The target is the DUF3783 domain-containing protein from Thermococcus.

Target sequence: MPKVLAIGFSREELDLLRKTLEVPVECVSRDCLQMPVSEVFESAKGDECPWHERKFVLMADVDGRAIREIIGKVKKLGLGRVIFAAPTEVSMKWTLDELLKELVEEDDYFRALSWAKKNVKKGPFLDFKP

Starting antibody Fv, heavy chain then light, each numbered sequentially from its first residue: VH: EVQLQQSGPVLVKPGASVKISCKASGYNFTDYFMHWVRQSNGKSLEWIGRISMDVGSASYKHNFKDKASLTVDKSSSTAYMELHSLTSEDSAVYYCARRSAIYWGQGTTLTVSS VL: QAVVTQESALTTSPGETVTLTCRSSTGAVADGRGVNWVQEKPDHLFTGLIAGSIRRGPGVPARFSGSLIGDKAALTITGAQTEDEAIYFCALKQGPYLVFGGGTKLTVL

This is the structural model for those sequences.
């Protein structure tokens, strides 16, 4: 079941994501930080999630073509820098807190590269070719 | 710039407890874990545990679960490690580290007098 | 649970390429969680070199590179310098835990 989790978005931004994406989109509450990522995907609901200073779009049950389409559509909305990830079978078992912190560390690295190269590299949590 | 500033050296008696601090600056501390590591007399590094600077949830290596207690004060961007029931075998330099051990504090020397 | 194994010592010369390896007894490296590399200079000065197996830290010289080779992690120093004489630790991320190797003493003669 394809699904997107959004973190770092206001209600207005979430509405824009929902209009643009053809898969279900839910904002995730801060209260989910200690939950396994897989359980967050199964149960998350919300109208806004502005509690993180960085923006995340987490994707489940989507193939590489869908991942690229979602990334392209979200980038066109002009919402600033967004961290994209499709958690692996292993990272689905981590707490959401652990996943987000690993993604931030990876994003810091790619920020340093992206001034020269337009985000051509991807991290170990994004499961497709750039 | 990213800085991890640790509390100064400590000399204590066996059986005592000590609390070591690590103050983070130059970044949003809630985005990262803080790890704690020690090195005893030129031995290899031992990972003690980590704490989420946002949630305050800690994870420990099994042999440190009764030795160490990790806490965080979000308002001061400071992580703490309390060490309990100290023996001379706990004499070491203790480090805090961030970003999967890329950034290290300067170390805190702990001496437990025999 | 995991045992992390490194060469105990390696010797190289200035200008040479040297590769240090890091092996885990578990499949954690193969899961793509990565390996961190840390340098200890003789004055107990710790500097993180590599995170996530390949990501060089800020200000780390370009001669240091991290890679994965099969189920091992590797730190390669291309054009070793005398200042690279140090102890190099790898740390394997396993869930919330870090498991350190015993360290490799690199001598540059």
């Amino acid at each position: 079941m394809p699904k997107v989790l959004a973190i770092g978005f206001s209600r207005e931004e979430l509405d824009l994501l929902r209009k643009t994406l053809e898969v279900p989109v839910e904002c995730v509450s801060r209260d989910c930080l200690q939950m396994p990522v897989s359980e967050v995907f199964e149960s998350a609901k919300g109208d806004e999630c502005p509690w993180h200073e960085r923006k995340f779009v987490l994707m489940a049950d989507v193939d590489g073509r869908a991942i690229r389409e979602i990334i392209g559509k979200v980038k066109k909305l002009g919402l600033g820098r967004v961290i994209f990830a499709a958690p692996t079978e292993v990272s689905m078992k981590w707490t959401l807190d652990e996943l987000l912190k690993e993604l931030v560390e990876e994003d810091d690295y790619f920020r340093a590269l992206s001034w020269a190269k337009k985000n051509v590299k991807k991290g170990p949590f994004l499961d497709f070719k750039p | 710039e990213v800085q991890l500033q640790q509390s100064g050296p400590v000399l204590v008696k066996p059986g005592a407890s000590v609390k070591i601090s690590c103050k983070a600056s130059g970044y949003n501390f809630t985005d990262y874990f803080m790890h704690w590591v020690r090195q005893s007399n030129g031995k290899s590094l031992e990972w003690i545990g980590r704490i989420s600077m946002d949630v305050g949830s800690a994870s420990y290596k099994h042999n440190f679960k009764d030795k160490a207690s990790l806490t965080v004060d979000k308002s001061s961007s400071t992580a703490y490690m309390e060490l309990h029931s100290l023996t001379s075998e706990d004499s070491a330099v203790y480090y805090c580290a961030r970003r999967s051990a890329i950034y290290w504090g300067q170390g805190t020397t702990l001496t437990v007098s025999s | 649970q995991a045992v992390v194994t490194q060469e105990s010592a390696l010797t190289t010369s200035p200008g040479e390429t040297v590769t240090l390896t890091c092996r885990s007894s578990t499949g954690a490296v193969a899961d793509g969680r990565g390996v961190n590399w840390v340098q200890e200079k003789p004055d107990h000065l710790f500097t993180g070199l590599i995170a996530g197996s390949i990501r060089r830290g800020p200000g780390v010289p370009a001669r240091f590179s991290g890679s994965l080779i099969g189920d091992k992690a590797a730190l390669t120093i291309t054009g070793a310098q005398t200042e690279d004489e140090a102890i190099y630790f790898c740390a394997l991320k396993q869930g919330p835990y870090l498991v350190f190797g015993g360290g490799t003493k690199l001598t540059v003669l």

The structures and binding effects described here all come from computation; none was measured.

### Step 1: heavy R99→N

The starting antibody is the first working design. Heavy R99 sits in CDR-H3, where it packs against E105 and D108 of the target. The change puts a shorter, uncharged side chain there.

Seemingly, the R99→N variant's predicted affinity for the target is much higher than that of the working design, and the change is carried forward. The side chain of N99 hydrogen-bonds to the backbone of target K101 and still packs on E105. Nearby, heavy R98 forms a salt bridge with D108, and light R33 forms one with E98. The smaller residue probably leaves room for these neighboring charges to pair.

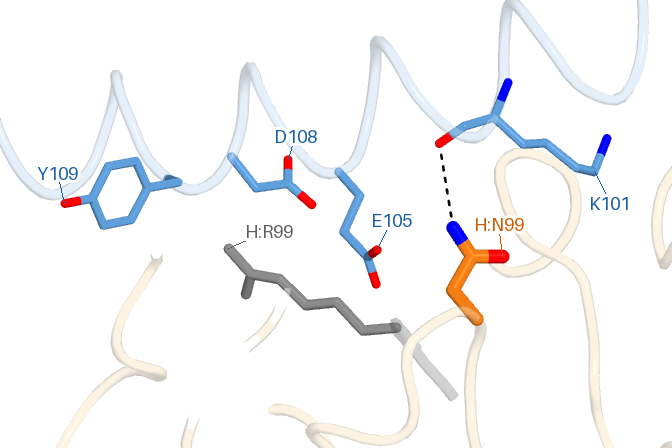
Heavy R99→N, with the old side chain in gray, the new one in orange, and target residues K101, E105, D108 and Y109 in blue. These views use one predicted model apiece and draw its polar contacts as dashes; the text follows the consensus of the predictions, so the two can differ.

### Step 2: heavy N28→Y + heavy F33→L + light R33→H

Three CDR residues change at once. Heavy N28 (CDR-H1) hydrogen-bonds to and packs on target E53. Heavy F33 (CDR-H1) lies against D97, E98 and K101. Light R33 (CDR-L1) packs on W94 and E102 and pairs with E98.

One would expect the triple variant to bind the target far more weakly than the working design, by prediction, so it is set aside. The model settles on no reliable arrangement, and the new contacts cannot be read. Nor can the loss be assigned to any one of the three changes.

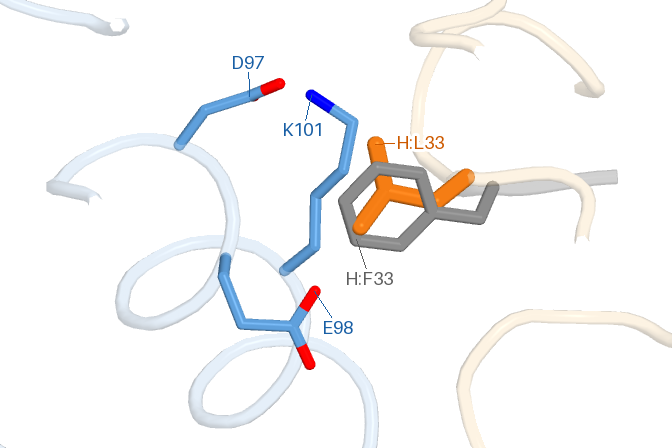
Heavy F33→L, beside target residues D97, E98 and K101.

### Step 3: heavy R50→N

Heavy R50, in CDR-H2, forms a salt bridge with target E98. Asparagine is polar but shorter, and it carries no charge.

In the R50→N variant, the predicted bond with the target is far weaker than in the working design, which stays unchanged. N50 keeps no lasting contact with the target. The antibody shifts, and heavy N28 and V55 lose their packing on E53 and on L33 and Q34. The likely reason is the lost positive charge opposite E98.

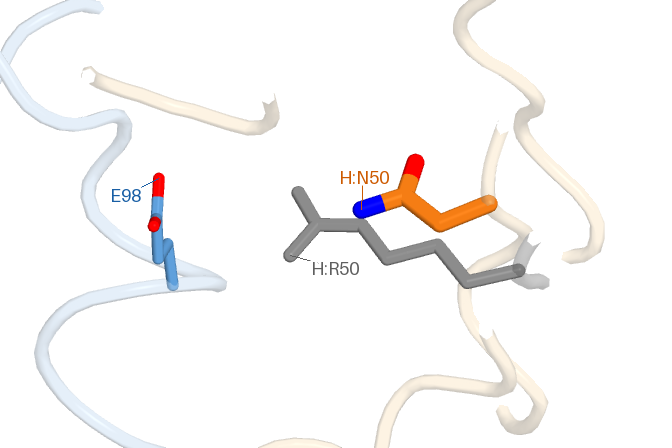
Heavy R50→N, facing target residue E98.

### Step 4: heavy Y32→G

Heavy Y32, in CDR-H1, packs on target V104 and hydrogen-bonds to D108. Glycine removes the whole side chain.

Predicted affinity of the binder for the target following Y32→G, with the working design as reference, decreases greatly, and the change is dropped. The modelled complex is too uncertain to show what replaces the old contacts. Glycine has neither an aromatic ring nor a hydroxyl, so it presumably cannot supply what tyrosine gave.

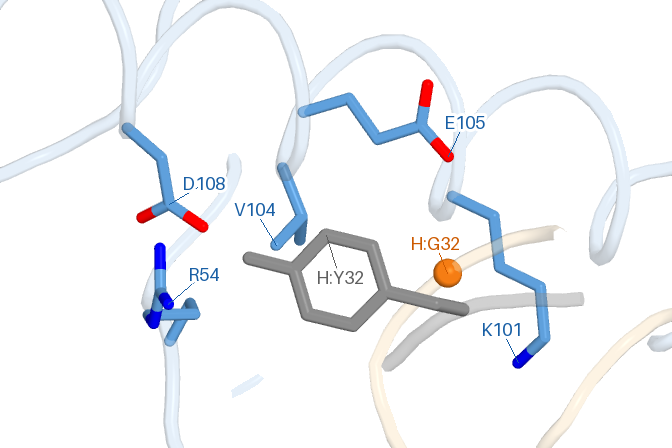
Heavy Y32→G, among target residues R54, K101, V104, E105 and D108.

### Step 5: heavy S52→D

Heavy S52, in CDR-H2, hydrogen-bonds to target D97, close to K101. Aspartate is also small and polar, but negatively charged.

Seemingly, the S52→D variant's predicted affinity for the target is lower than that of the working design, which is kept. D52 gains a salt bridge with K101 but places its charge close to D97, which is also negative. The antibody shifts, and heavy N28 loses its contacts with E53. Repulsion from D97 may outweigh the attraction to K101.

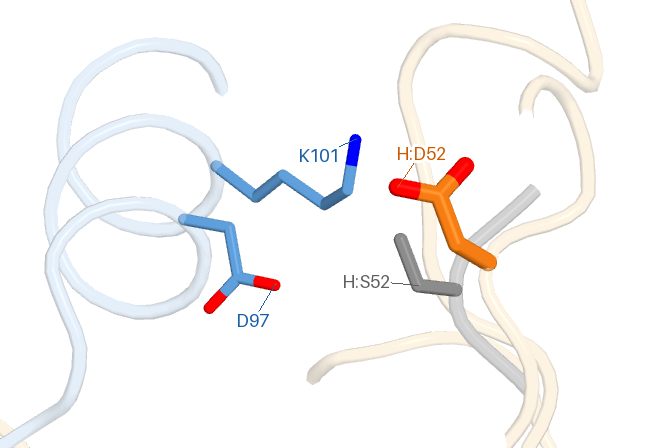
Heavy S52→D, between target residues D97 and K101.

### Step 6: light R33→N

This step changes light R33 alone. In the working design it packs on target W94 and E102 and pairs with E98.

One would expect the R33→N variant to bind the target more weakly than the working design, by prediction, and it is not adopted. N33 only grazes V90 and W94. Light R55 now pairs with E102 and light K93 with E98, yet these new salt bridges do not rescue the prediction. Asparagine is probably too short, and lacks the charge, to replace arginine beside these acids.

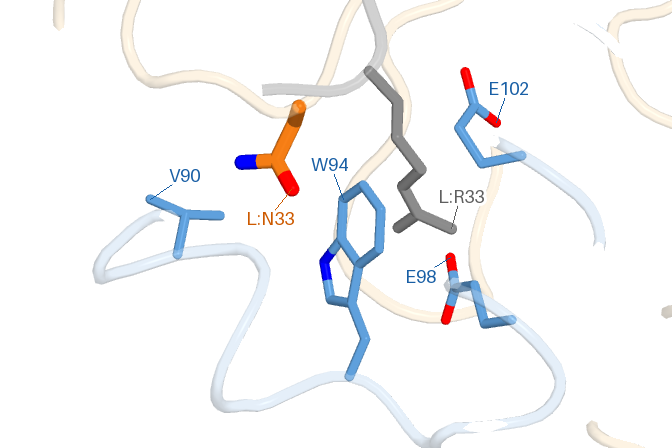
Light R33→N, near target residues V90, W94, E98 and E102.

### Step 7: heavy S52→A

Heavy S52 and its hydrogen bond to target D97 are tested again. Alanine is close to serine in size but has no hydroxyl.

In the S52→A variant, the predicted bond with the target is far weaker than in the working design, which remains in place. A52 makes only marginal contact with D97 and K101. The antibody also shifts: heavy N28 loses E53 and heavy D54 loses its salt bridge with R30, while heavy R98 and light R55 gain pairings with E105 and E102. The missing hydrogen bond is a likely contributor.

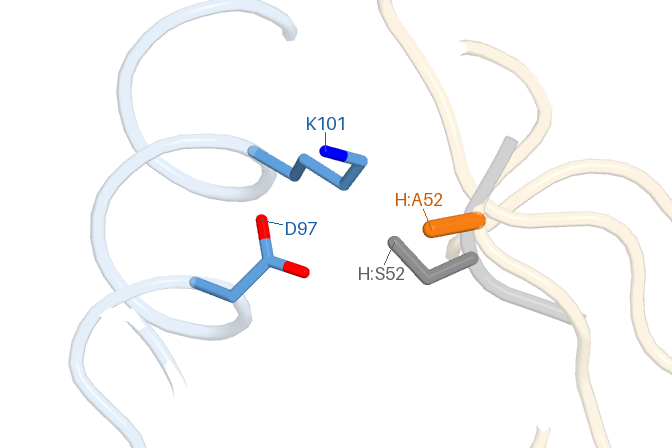
Heavy S52→A, beside target residues D97 and K101.

### Step 8: heavy D31→E + heavy V55→F + light D31→H

Heavy D31 (CDR-H1) forms a salt bridge with target R54 but sits near the like charge of E53. Heavy V55 (CDR-H2) packs on L33 and Q34. Light D31 (CDR-L1) has slight contact with V90 and W94.

Predicted affinity of the binder for the target following the three changes, with the working design as reference, decreases greatly, and none is kept. Heavy E31 keeps the pairing with R54 and packs on V104, but now has like charges near both E53 and D108. Heavy F55 loses most of its predecessor's packing, while light H31 settles on V90. The added repulsion around E31 may contribute, though the changes cannot be separated.

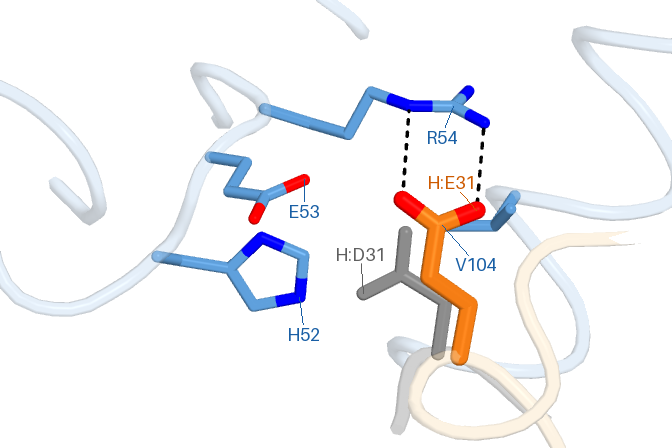
Heavy D31→E, among target residues H52, E53, R54 and V104.

### Step 9: heavy N99→Y

Heavy N99, introduced in step 1, hydrogen-bonds to the backbone of target K101 and packs on E105. Tyrosine is far larger.

Seemingly, the N99→Y variant's predicted affinity for the target is lower than that of the working design, so N99 stays. Y99 merely brushes E105. The antibody shifts, heavy R98 loses its salt bridge with D108, and heavy S100 loses its hydrogen bonds to E105. The bulk of tyrosine probably does not suit this spot.

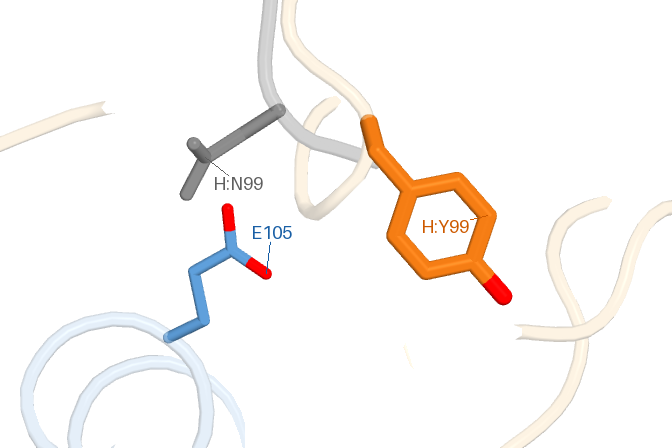
Heavy N99→Y, near target residue E105, with the old binder laid onto the new pose.

### Step 10: heavy N28→H + heavy R50→H + light R33→Y

Three familiar positions change together: heavy N28, which contacts target E53; heavy R50, which pairs with E98; and light R33, which reaches W94, E98 and E102.

One would expect the triple variant to bind the target far more weakly than the working design, by prediction, and it is rejected. Heavy H28 finds no lasting partner. Heavy H50 still hydrogen-bonds to and packs on E98, while light Y33 packs on V90 instead of meeting the acids. Losing arginine's charge at two positions may be part of the cause, but the three effects are not separated.

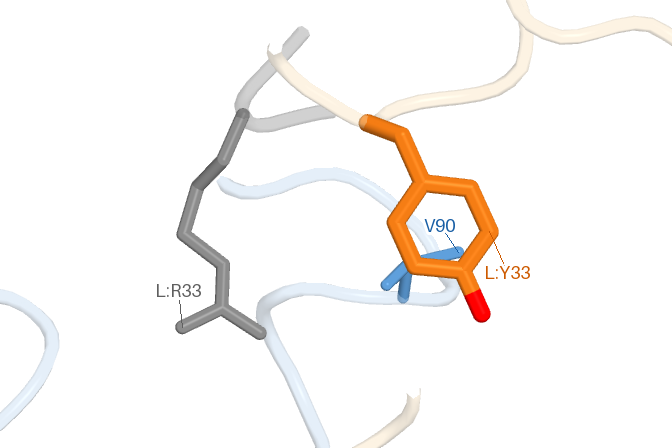
Light R33→Y, near target residue V90, with the old binder laid onto the new pose.

### Step 11: heavy S100→G + light D31→N + light A51→L

Heavy S100 (CDR-H3) hydrogen-bonds to target E105 through both its backbone and its side chain. Light D31 and light A51, a framework residue, each make only slight contact, with V90 and W94 and with E105 respectively.

In the triple variant, the predicted bond with the target is far weaker than in the working design, which is retained. Heavy G100 hardly meets E105, light N31 makes no lasting contact, and light L51 packs on E105. Loss of the serine hydroxyl is a plausible factor, but no single change can be blamed.

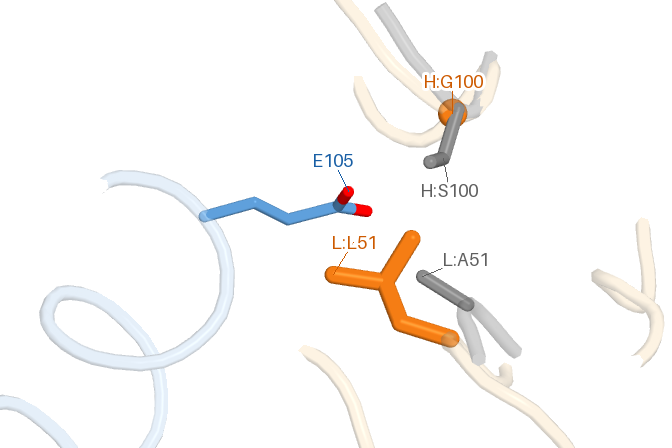
Heavy S100→G and light A51→L, around target residue E105.

### Step 12: heavy S52→Y

Heavy S52, hydrogen-bonded to target D97, is now replaced by tyrosine, which keeps a hydroxyl but adds a large aromatic ring.

Predicted affinity of the binder for the target following S52→Y, with the working design as reference, decreases greatly, and serine stays. The model gives no dependable placement, so the contacts explain little. Tyrosine's size is the likeliest problem.

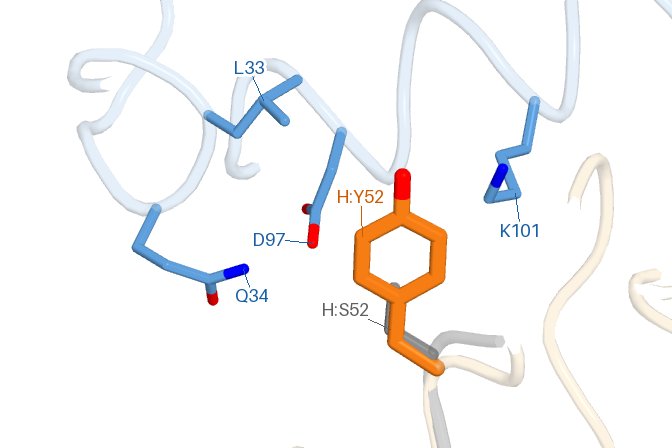
Heavy S52→Y, near target residues L33, Q34, D97 and K101.

### Step 13: heavy D31→L

Heavy D31 pairs with target R54 while sitting near the like charge of E53. Leucine gives up both the attraction and the repulsion.

Seemingly, the D31→L variant's predicted affinity for the target is higher than that of the working design, and L31 is carried forward. It packs on E53 and V104. Relief from the repulsion by E53 probably more than repays the lost salt bridge.

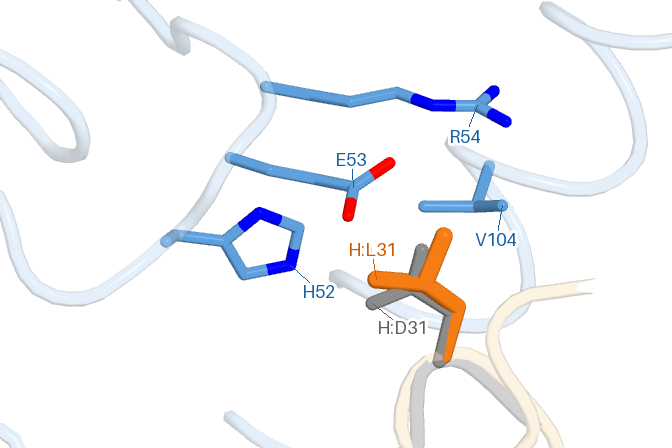
Heavy D31→L, among target residues H52, E53, R54 and V104.

### Step 14: light R55→F

Light R55, in CDR-L2, packs on target Y109. Phenylalanine exchanges its charge for an aromatic ring.

One would expect the R55→F variant to bind the target about as tightly as the working design, by prediction, and it is not carried forward. F55 packs on Y109, F110 and L113, but the antibody shifts: heavy L31 loses V104 and light R33 loses its salt bridge with E98. The added hydrophobic contact may simply offset these losses.

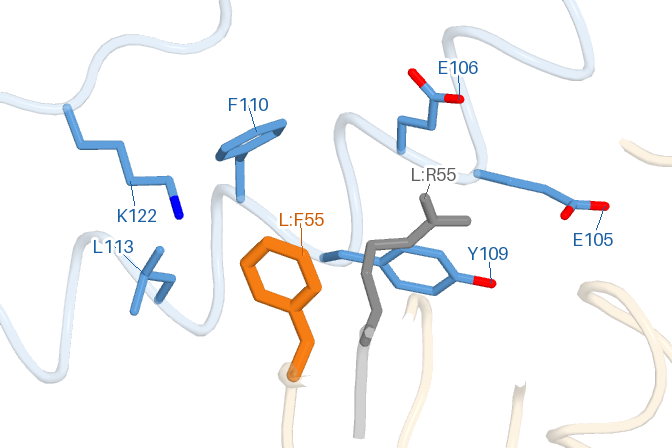
Light R55→F, among target residues E105, E106, Y109, F110, L113 and K122.

### Step 15: light G95→K

Light G95, in CDR-L3, has only slight contact with target E98. Lysine adds a long, positively charged side chain.

In the G95→K variant, the predicted bond with the target is about as strong as in the working design, which again stays as it is. K95 packs on W94 and E98 and pairs with E102, while light R33 loses its packing on W94 and its salt bridge with E98. One favorable charge pairing seems to be traded for another.

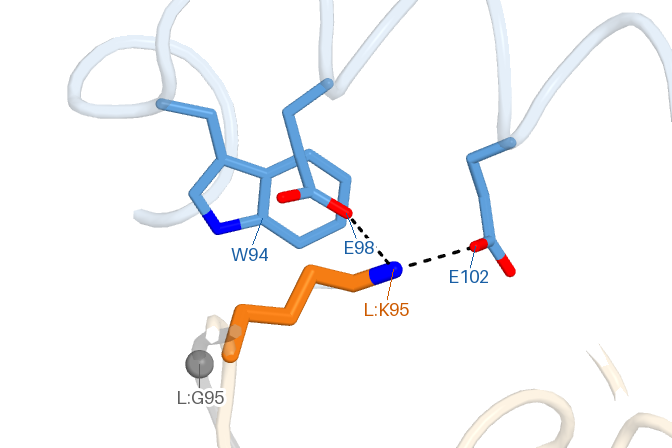
Light G95→K, near target residues W94, E98 and E102.

### Step 16: heavy N99→G + heavy A101→L + light R56→P

Heavy N99 now packs on target E105. Heavy A101, also in CDR-H3, has no lasting contact with the target, and light R56 (CDR-L2) only skims Y109.

Predicted affinity of the binder for the target following the three changes, with the working design as reference, increases, and all three are carried forward. Heavy G99 touches E105 only lightly, and heavy L101 still makes no lasting contact. Light P56 packs on Y109, and light K93 pairs with E98 as light R33 gives up that salt bridge. The proline contact may help, but the gain cannot be assigned to one change.

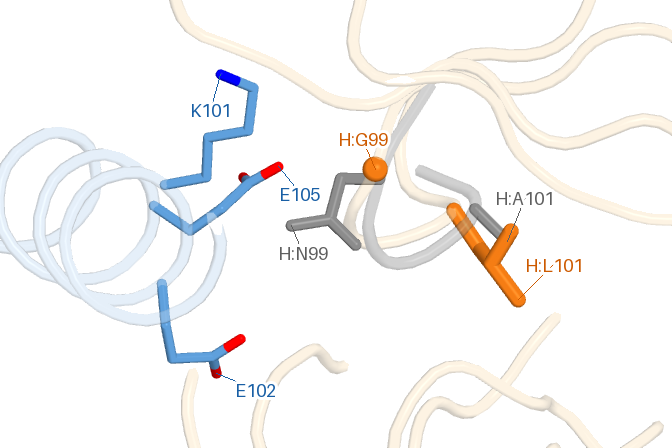
Heavy N99→G and heavy A101→L, near target residues K101, E102 and E105.

### The overall best

The design from step 16 is the overall best, with predicted affinity far higher than the start's. It carries heavy L31, G99 and L101 and light P56.

Final design, heavy chain then light: VH: EVQLQQSGPVLVKPGASVKISCKASGYNFTLYFMHWVRQSNGKSLEWIGRISMDVGSASYKHNFKDKASLTVDKSSSTAYMELHSLTSEDSAVYYCARGSLIYWGQGTTLTVSS VL: QAVVTQESALTTSPGETVTLTCRSSTGAVADGRGVNWVQEKPDHLFTGLIAGSIRPGPGVPARFSGSLIGDKAALTITGAQTEDEAIYFCALKQGPYLVFGGGTKLTVL

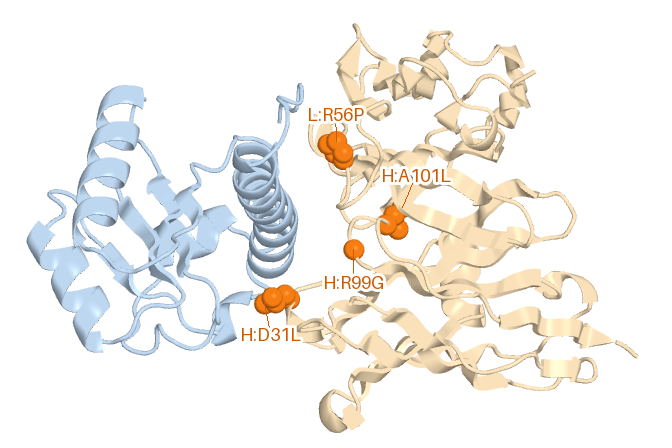
The whole final complex, with the target in pale blue, the binder in pale orange, and the side chains that differ from the start as orange spheres.

### What this target wants from a binder

The target offers an acidic surface, with D97, E98, E102, E105 and D108 around K101 and small nonpolar patches at L33, V104 and Y109. The predictions favor positive charge where it meets those acids. Heavy R50 is the clearest case, since asparagine there costs much of the predicted affinity. Light R33 also matters, although its salt bridge with E98 can be lost without a net penalty when other contacts compensate.

Heavy Y32 should keep its aromatic, hydroxyl-bearing side chain; glycine fails there. Heavy 52 wants a small, neutral side chain that can hydrogen-bond: serine outperforms aspartate, alanine and tyrosine. At heavy 31, leucine beats aspartate near E53 and V104. At heavy 99, small residues look best: asparagine beats both arginine and tyrosine, while glycine is supported only as part of a joint change.

Heavy N28, F33, V55 and S100 make sensible contacts, but they were altered only alongside other residues, so their individual worth remains uncertain. The same doubt covers the benefits of heavy L101 and light P56. Light 55 and 95 appear tolerant of the single changes tried.

The predictions advise against adding negative charge beside D97 or E53, removing the charge of heavy R50, or crowding heavy 52 and 99 with large side chains. They also caution that a new contact is not a gain in itself, because a shift of the antibody can cost as much elsewhere.